# Mutating a Nanobody Against Glutathione S-Transferase

The target was a glutathione S-transferase from Pseudomonadota.

Target sequence, possibly a single domain of the protein: MREIVTFLELYLELTVRELYPEAFFGGKVSDNVKERQLKLLTRYIPAFARLAKFSPYIAGDTFTLADCAAAVHLPLVSSCTKIIYGKDLLADLPVKDYLKTLSERPSVQKVNADRKANTELMLSRNK

Starting nanobody, with residues numbered sequentially along the chain: DVQLVESGGGLVQPGGSLRLSCAASESSLRLYYMAWYRQGPGEQRELVAVINPDGGTKYADSVKGRFTISRDNAKNMVYLLMSNLRPEDTAVYYCNRYEGDPWGQGTQVTVSS

This is the structural model for those sequences.
Amino acid sequence: MREIVTFLELYLELTVRELYPEAFFGGKVSDNVKERQLKLLTRYIPAFARLAKFSPYIAGDTFTLADCAAAVHLPLVSSCTKIIYGKDLLADLPVKDYLKTLSERPSVQKVNADRKANTELMLSRNK
Amino acid sequence: DVQLVESGGGLVQPGGSLRLSCAASESSLRLYYMAWYRQGPGEQRELVAVINPDGGTKYADSVKGRFTISRDNAKNMVYLLMSNLRPEDTAVYYCNRYEGDPWGQGTQVTVSS
């Protein structure tokens, strides 16, 4: 469980965060940074796939704090990589079905609402 | 912001070959996953081939062994070499980012005897 949360935050989210200015906020990210982050993601996403169970939850058959972290970070990784590289780099993982299953839980519904509200606030300030 | 122009289509006999080209004028394609799609008469658009930034490729089963996707980053070009063409390959061919919008006008390939 702790390994999955650490991986989501320090390897997936931290890596894609460098791309957010261009993906979400109308800025630019250099080709050097995009290339570096793609190399990292190409290594990190298969490693994440070995940690994640998706059965039906990220760590196994029980909902945990790792699922809360996944609900926050995985949609951003998917959206950001699709925008920056033209492909959702999580597309070969069962992330879409997993997030749909999670979205039926009240705790996840709150996390998604808070993320949506914060994203909208950030976008309005960058106009 | 990426404008893509497809070219190289035409009329060709069964068994013939064509090379389609995809050019970008304003943005580098180097770091994009790029793809060719096609849409035949009365059909839905279908994926034909994908090329990754590192050069890895994937093909639809219907064209495997006959078509080759490639890229030339120095010229900012993506290509589709089509060999051993069949009448069922008749379609408008489109180049795009693998999961991108919008679509250009495409280039018509017609395979007929």

All structures and binding changes described here were computed by a predictive model, and none was measured.

1. The first candidate changed the binder's proline 53 to lysine. Its predicted grip on the target loosened sharply. In the parent sequence, the best design available at each step, Pro53 lay in CDR2 and rested against the target's Leu38. With lysine, the model could no longer place the nanobody reliably. Proline offers a compact nonpolar ring and restrains its loop, and a long, flexible, charged side chain probably served neither purpose.

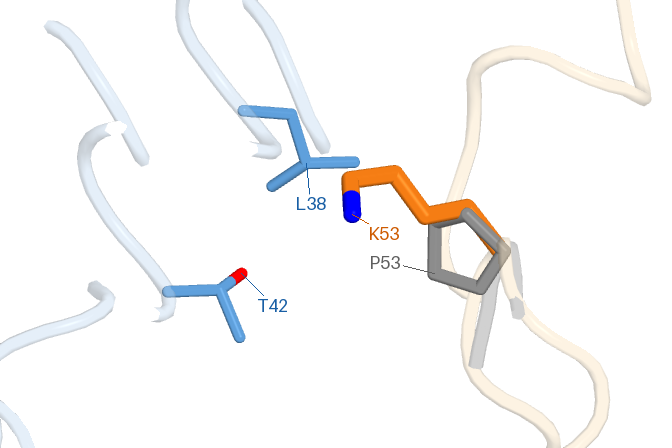
Proline 53 to lysine, overlaid on the parent's pose near the target's Leu38 and Thr42, with the old side chain in gray, the new one in orange and target residues in blue. Throughout, dashed lines are the polar contacts of just the one model drawn; only those that persist from model to model count as bonds in the text.

2. The next mutation was leucine 31 to aspartate, in CDR1. Its computed effect on binding, judged against the parent sequence, was a large reduction. The binder's Leu31 had lain against Asp31, Lys34 and Glu35 on a target helix, whereas the candidate had no dependable bound structure. Although those target residues are charged, their carbon atoms provide a surface for nonpolar packing. Aspartate probably gave up that packing while bringing a negative charge close to two others.

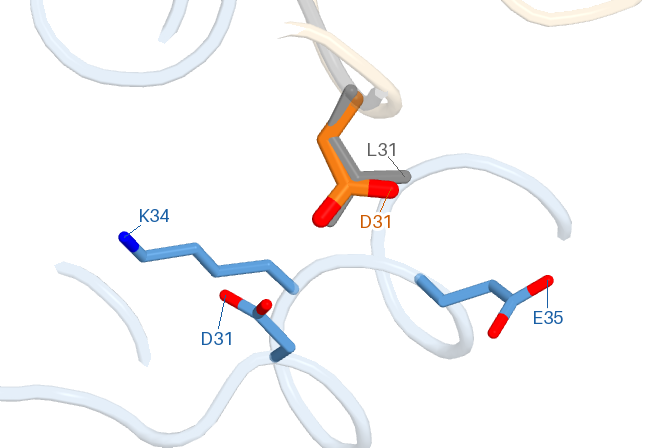
Leucine 31 to aspartate, overlaid on the parent's pose, with the target's Asp31, Lys34 and Glu35.

3. At the same position, leucine 31 to isoleucine made for a worse predicted binder. Isoleucine still touched the target's Lys34 and Glu35 but no longer reached its Asp31, and the binder's neighboring Tyr32 lost contact with the target's Ile84. Leucine and isoleucine have the same composition, but isoleucine branches closer to the backbone. The result suggested that shape mattered here as well as hydrophobicity.

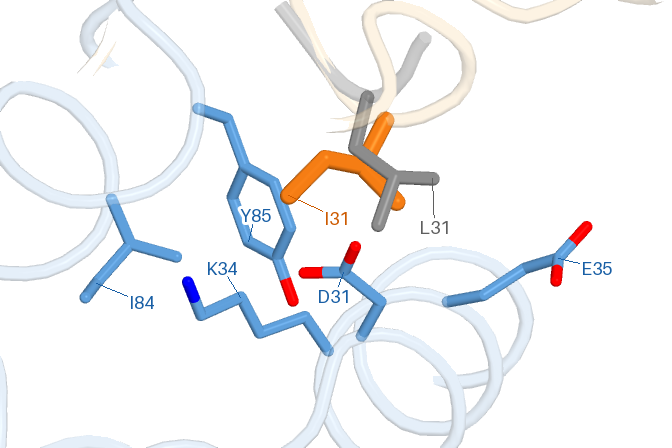
Leucine 31 to isoleucine, with the target's Asp31, Lys34, Glu35, Ile84 and Tyr85.

4. This candidate combined tyrosine 33 to leucine, in CDR1, with arginine 97 to threonine, in CDR3. Predicted affinity fell steeply, and the binding arrangement became uncertain. In the parent, Tyr33 had packed against the target's Tyr85, Lys87 and Leu89 and shared a main-chain hydrogen bond with Tyr85. The binder's Arg97 had only grazed the target's Ile83 and Gly86. Loss of the broad aromatic ring was a plausible cause, but the two mutations could not be judged separately.

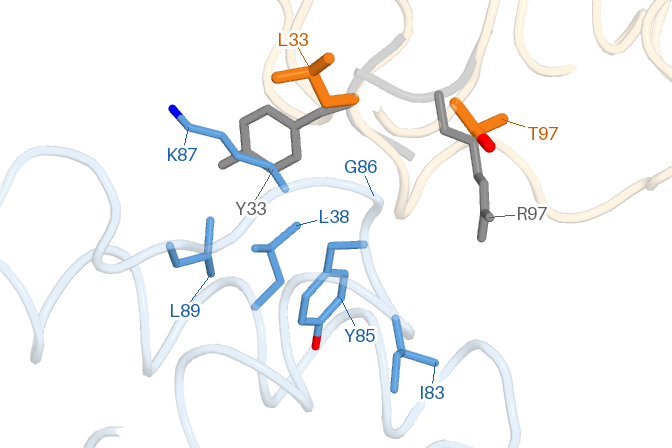
Tyrosine 33 to leucine and arginine 97 to threonine, overlaid on the parent's pose, with the target's Ile83, Tyr85, Gly86, Lys87 and Leu89.

5. The candidate carrying glutamate 99 to proline, in CDR3, was predicted to be strongly affinity-lowering. Glu99 had packed against the target's Lys82 and Lys87, paired backbone to backbone with Gly86, and hydrogen-bonded to the main chain of Asp88. No convincing complex emerged with proline. It lacks both a carboxylate and a backbone amide hydrogen, and it restricts the chain's shape, so it probably could not reproduce this fit to the target loop.

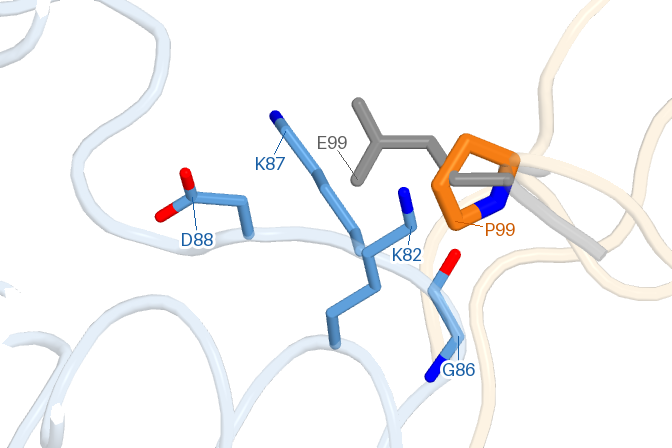
Glutamate 99 to proline, overlaid on the parent's pose, with the target's Lys82, Gly86, Lys87 and Asp88.

6. Tyrosine 33 to glutamate was paired with glutamate 99 to arginine. The modelled grip became much looser, leaving no trustworthy contacts to examine. The first mutation put a charge where a ring had met the target's Tyr85 and Leu89. The second placed a positive side chain beside the target's Lys82 and Lys87. Either could have been unfavorable, and the pair did not reveal which mattered more.

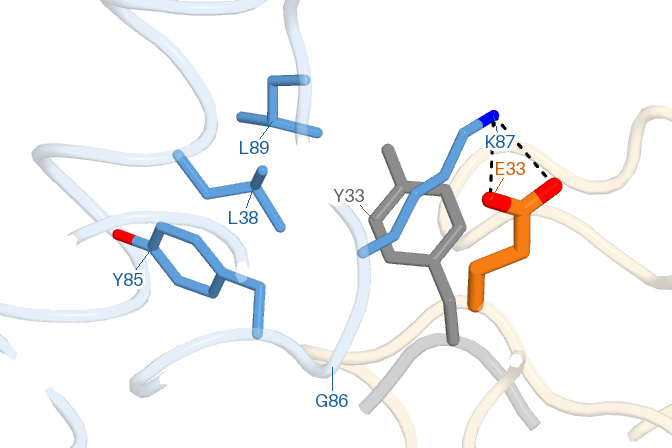
Tyrosine 33 to glutamate, with the target's Leu38, Tyr85, Gly86, Lys87 and Leu89.

7. The effect of leucine 31 to arginine was a severe reduction in predicted binding. A positive charge might have seemed a good match for the target's Asp31 and Glu35, but its Lys34 lay in the same patch, and the model found no reliable placement. With both charge signs having fared badly, the likelier need at binder position 31 was a well-fitting nonpolar side chain.

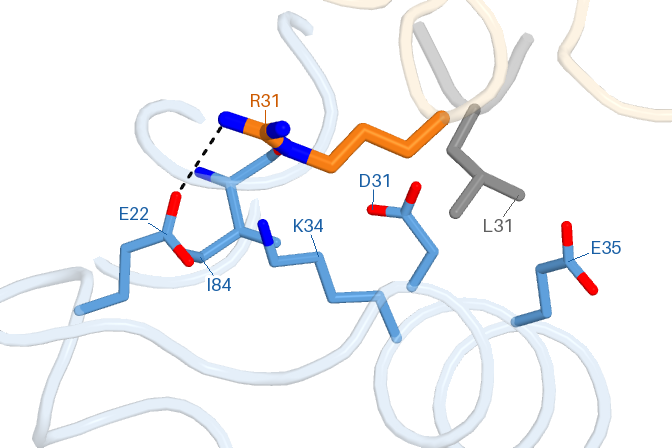
Leucine 31 to arginine, with the target's Glu22, Asp31, Lys34, Glu35 and Ile84.

8. Arginine 30 to valine, in CDR1, made for a far worse binder in the prediction. Arg30 had formed a salt bridge with the target's Glu35, which a short, uncharged valine cannot do, and the candidate had no well-defined bound position. This charge pair probably helped to anchor CDR1. Arginine thus appeared to suit position 30 even though it had been unsuitable one residue away.

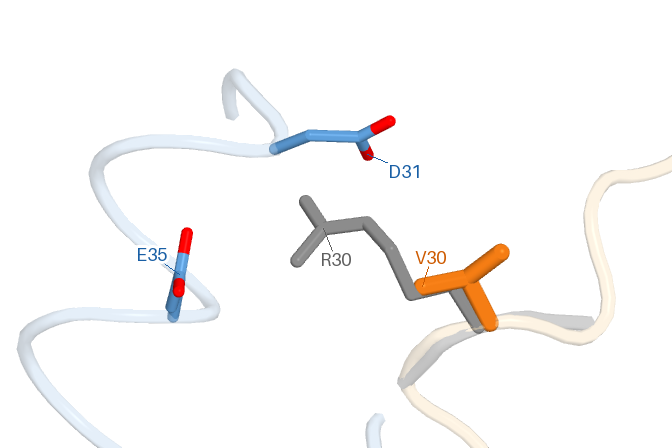
Arginine 30 to valine, with the target's Asp31 and Glu35.

9. This candidate joined tyrosine 32 to glycine with tyrosine 98 to leucine. Computed affinity decreased greatly relative to the parent sequence, and the model could not settle on a complex. The binder's Tyr32 had covered the target's Ile84 and Tyr85, while Tyr98 in CDR3 had leaned on its Lys87. Glycine removed a side chain altogether and may have loosened CDR1, and leucine replaced a flat ring with a smaller, branched group. The share due to each remained unknown.

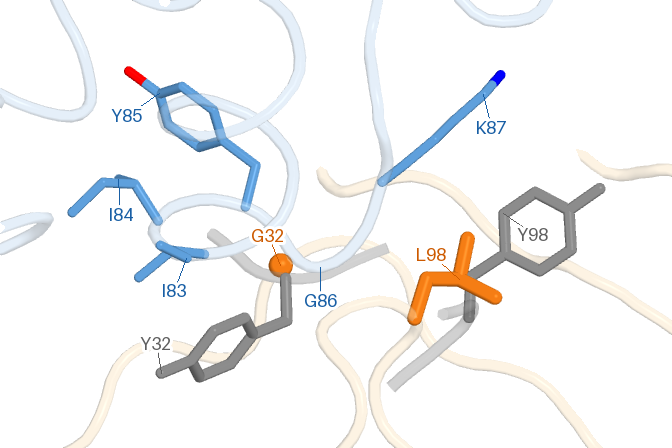
Tyrosine 32 to glycine and tyrosine 98 to leucine, overlaid on the parent's pose, with the target's Ile84, Tyr85 and Lys87.

10. Proline 53 to asparagine was classed by the prediction as strongly affinity-lowering. No dependable structure replaced the one in which proline touched the target's Leu38. Asparagine is small and neutral, so the earlier result with lysine was unlikely to reflect length or charge alone. Both replacements were polar and both released the backbone, which pointed to proline's nonpolar contact, its rigidity, or both.

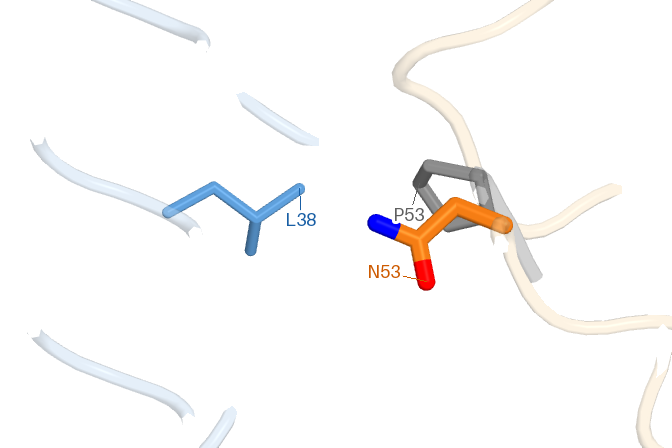
Proline 53 to asparagine, with the target's Leu38.

11. With glutamate 99 to leucine, the predicted grip loosened markedly, and the nanobody's placement was again uncertain. Unlike proline, leucine retains an ordinary backbone that could in principle pair with the target's Gly86. The glutamate side chain itself therefore seemed important, perhaps because it could accept a hydrogen bond from the target's Asp88 backbone and complement the charge of Lys82 and Lys87.

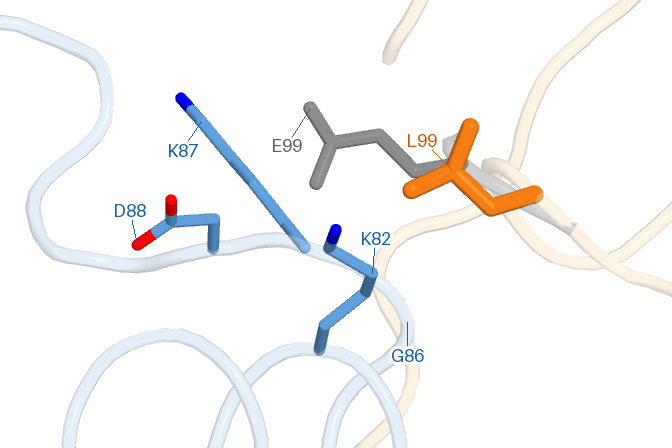
Glutamate 99 to leucine, with the target's Lys82, Gly86, Lys87 and Asp88.

12. The effect of leucine 31 to methionine was an improvement in predicted binding, and this candidate became the parent sequence. Methionine kept the contacts with the target's Asp31 and Lys34, gave up Glu35 and reached Tyr85. Nearby, the binder's Ser28 gained a backbone hydrogen bond to the target's Asp31, while Arg30 gained a hydrogen bond to its Asn32 and packing against Glu35. A flexible, unbranched, nonpolar chain apparently fitted this surface better and let the rest of CDR1 settle against it.

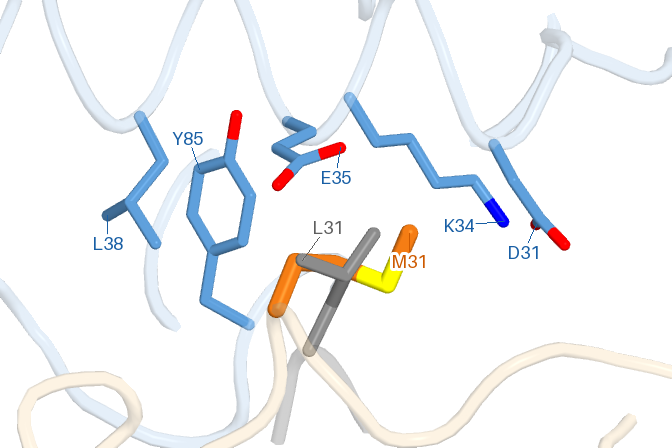
Leucine 31 to methionine, with the target's Asp31, Lys34, Glu35, Leu38 and Tyr85.

13. Arginine 30 to glutamine, together with arginine 97 to serine, made for a much worse predicted binder than the new parent. There, Arg30 had engaged the target's Asn32 and Glu35, and Arg97 had hydrogen-bonded to the backbone of its Ile83. The candidate yielded no credible complex. Glutamine can form hydrogen bonds but no salt bridge, and serine has little reach. The outcome agreed with a need for charge at position 30, although the loss of Arg97 may have contributed.

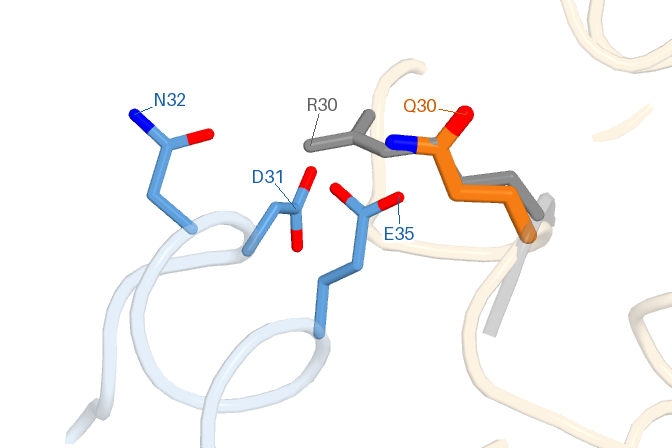
Arginine 30 to glutamine, overlaid on the parent's pose, with the target's Asp31, Asn32 and Glu35.

14. The next candidate carried tyrosine 32 to isoleucine and tyrosine 33 to phenylalanine. Predicted affinity increased, and both mutations were carried forward. Tyr32 had packed on the target's Ile84 and Tyr85 and, in this parent, hydrogen-bonded to Lys34; isoleucine touched only Tyr85. Phe33 preserved the contacts of Tyr33 and added the target's Leu38. The binder's Met31 gained packing on Glu35 and Leu38, and Arg97 gained a hydrogen bond to the target's Lys82 backbone, while the recently acquired contacts of Ser28 and Arg30 disappeared. CDR1 seemed to have reseated toward Leu38, though this candidate alone could not show which mutation was responsible.

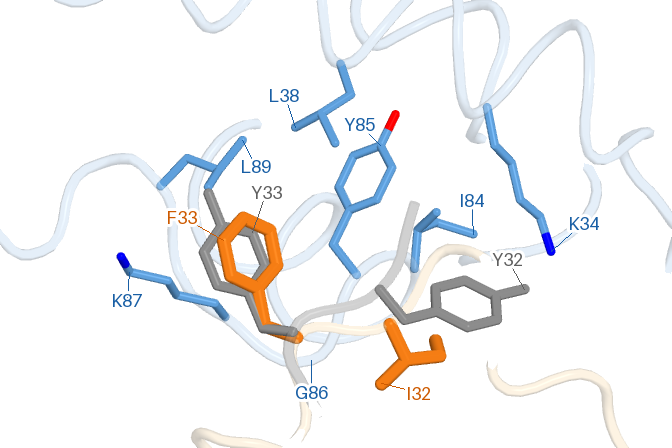
Tyrosine 32 to isoleucine and tyrosine 33 to phenylalanine, with the target's Lys34, Leu38, Ile84, Tyr85, Lys87 and Leu89.

15. Aspartate 101 to glycine, in CDR3, was predicted to be affinity-enhancing and entered the parent sequence. Neither residue made a persistent contact with the target, and the only change elsewhere was that the binder's Glu99 ceased to pack against the target's Asp88. The contacts did not explain the gain. An indirect effect on the loop's shape or charge was possible.

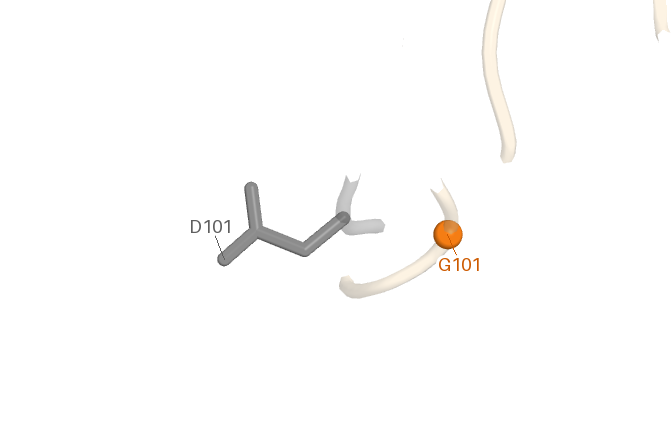
Aspartate 101 to glycine, with no target residue near enough to be shown.

16. The reversion of isoleucine 32 to tyrosine greatly loosened the predicted grip. Tyrosine regained the target's Ile84 alongside Tyr85, and the binder's Met31 also touched Tyr85. However, Met31 and Phe33 both lost the target's Leu38, and Arg30 lost a salt bridge that it made with the target's Asp31 in the parent. The larger ring probably held its neighbors away from better positions. Isoleucine therefore appeared valuable for the fit it allowed the whole loop, despite touching less of the target itself.

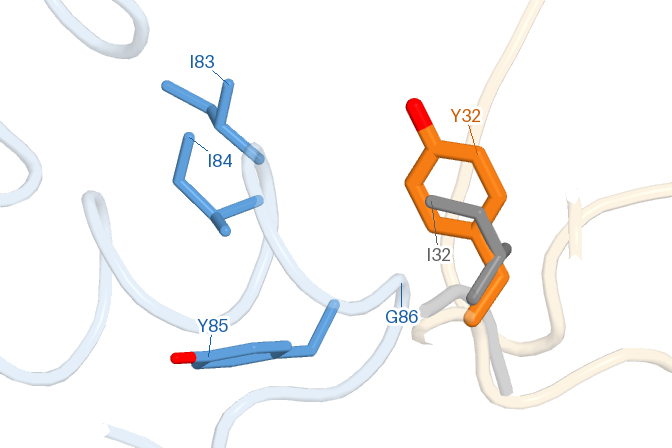
Isoleucine 32 to tyrosine, with the target's Ile83, Ile84, Tyr85 and Gly86.

17. The effect of phenylalanine 33 to tyrosine on predicted binding was essentially neutral, and the parent was retained. Both rings packed against the target's Leu38, Tyr85, Lys87 and Leu89, and both residues kept the main-chain hydrogen bond to Tyr85. The hydroxyl group evidently mattered little. Together with the preceding reversion, this suggested that Ile32 had supplied most of the gain in candidate 14.

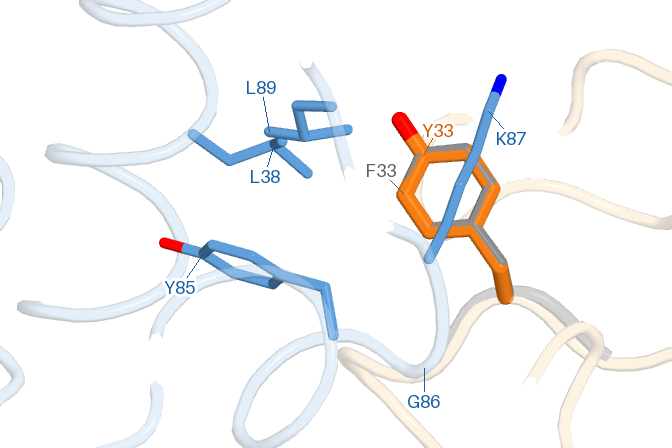
Phenylalanine 33 to tyrosine, with the target's Leu38, Tyr85, Gly86, Lys87 and Leu89.

18. Proline 53 to histidine, combined with glutamate 99 to leucine, made for a far worse predicted binder with no reliable bound structure. The mutations removed the proline that met the target's Leu38 and the glutamate that held its loop around Gly86. Leucine 99 had already been very unfavorable alone in the starting design, so the result said little about histidine itself.

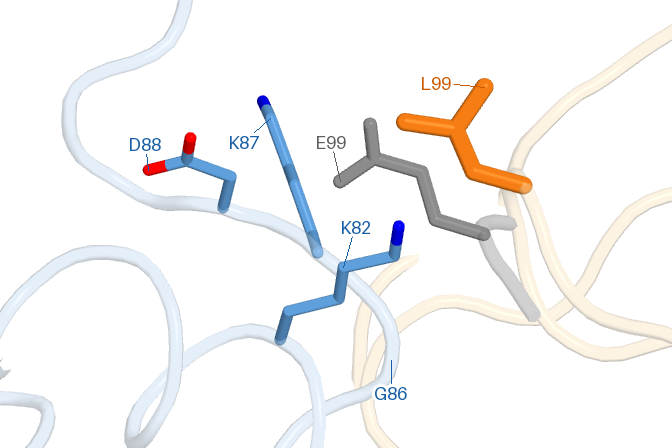
Glutamate 99 to leucine, overlaid on the parent's pose, with the target's Lys82, Gly86, Lys87 and Asp88.

The best design was candidate 15, which carried leucine 31 to methionine, tyrosine 32 to isoleucine, tyrosine 33 to phenylalanine and aspartate 101 to glycine. It was predicted to bind far better than the starting nanobody, and its interface was modelled with confidence.

Final sequence: DVQLVESGGGLVQPGGSLRLSCAASESSLRMIFMAWYRQGPGEQRELVAVINPDGGTKYADSVKGRFTISRDNAKNMVYLLMSNLRPEDTAVYYCNRYEGGPWGQGTQVTVSS

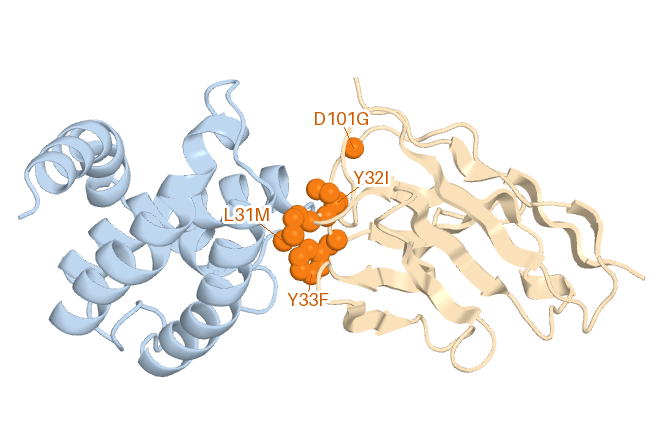
The final complex, with the target in pale blue, the binder in pale orange and the side chains that differ from the start as orange spheres.

The predictions favored a binder that held two neighboring parts of the target: the helical surface from Asp31 to Leu38, and the helix end and loop from Lys82 to Leu89. On the first, they favored arginine at binder position 30, forming salt bridges with the target's Asp31 and Glu35 while Ser28 also hydrogen-bonded to Asp31. They preferred a flexible nonpolar methionine at position 31 and proline at 53, both touching the target's Leu38. Between the two regions, isoleucine suited binder position 32 against the target's Tyr85, and either phenylalanine or tyrosine served at 33.

On the second region, the predictions favored glutamate at binder position 99, with its hydrogen bonds to the target's backbone. The binder's Arg97 and Tyr98 also made contacts there, although neither was mutated alone, and glycine was preferred to aspartate at 101 for reasons that remained unclear. The predictions disfavored charged residues or isoleucine at binder position 31, loss of the arginine at 30, polar replacements for Pro53, proline or leucine at 99, and a return to the bulky tyrosine at 32.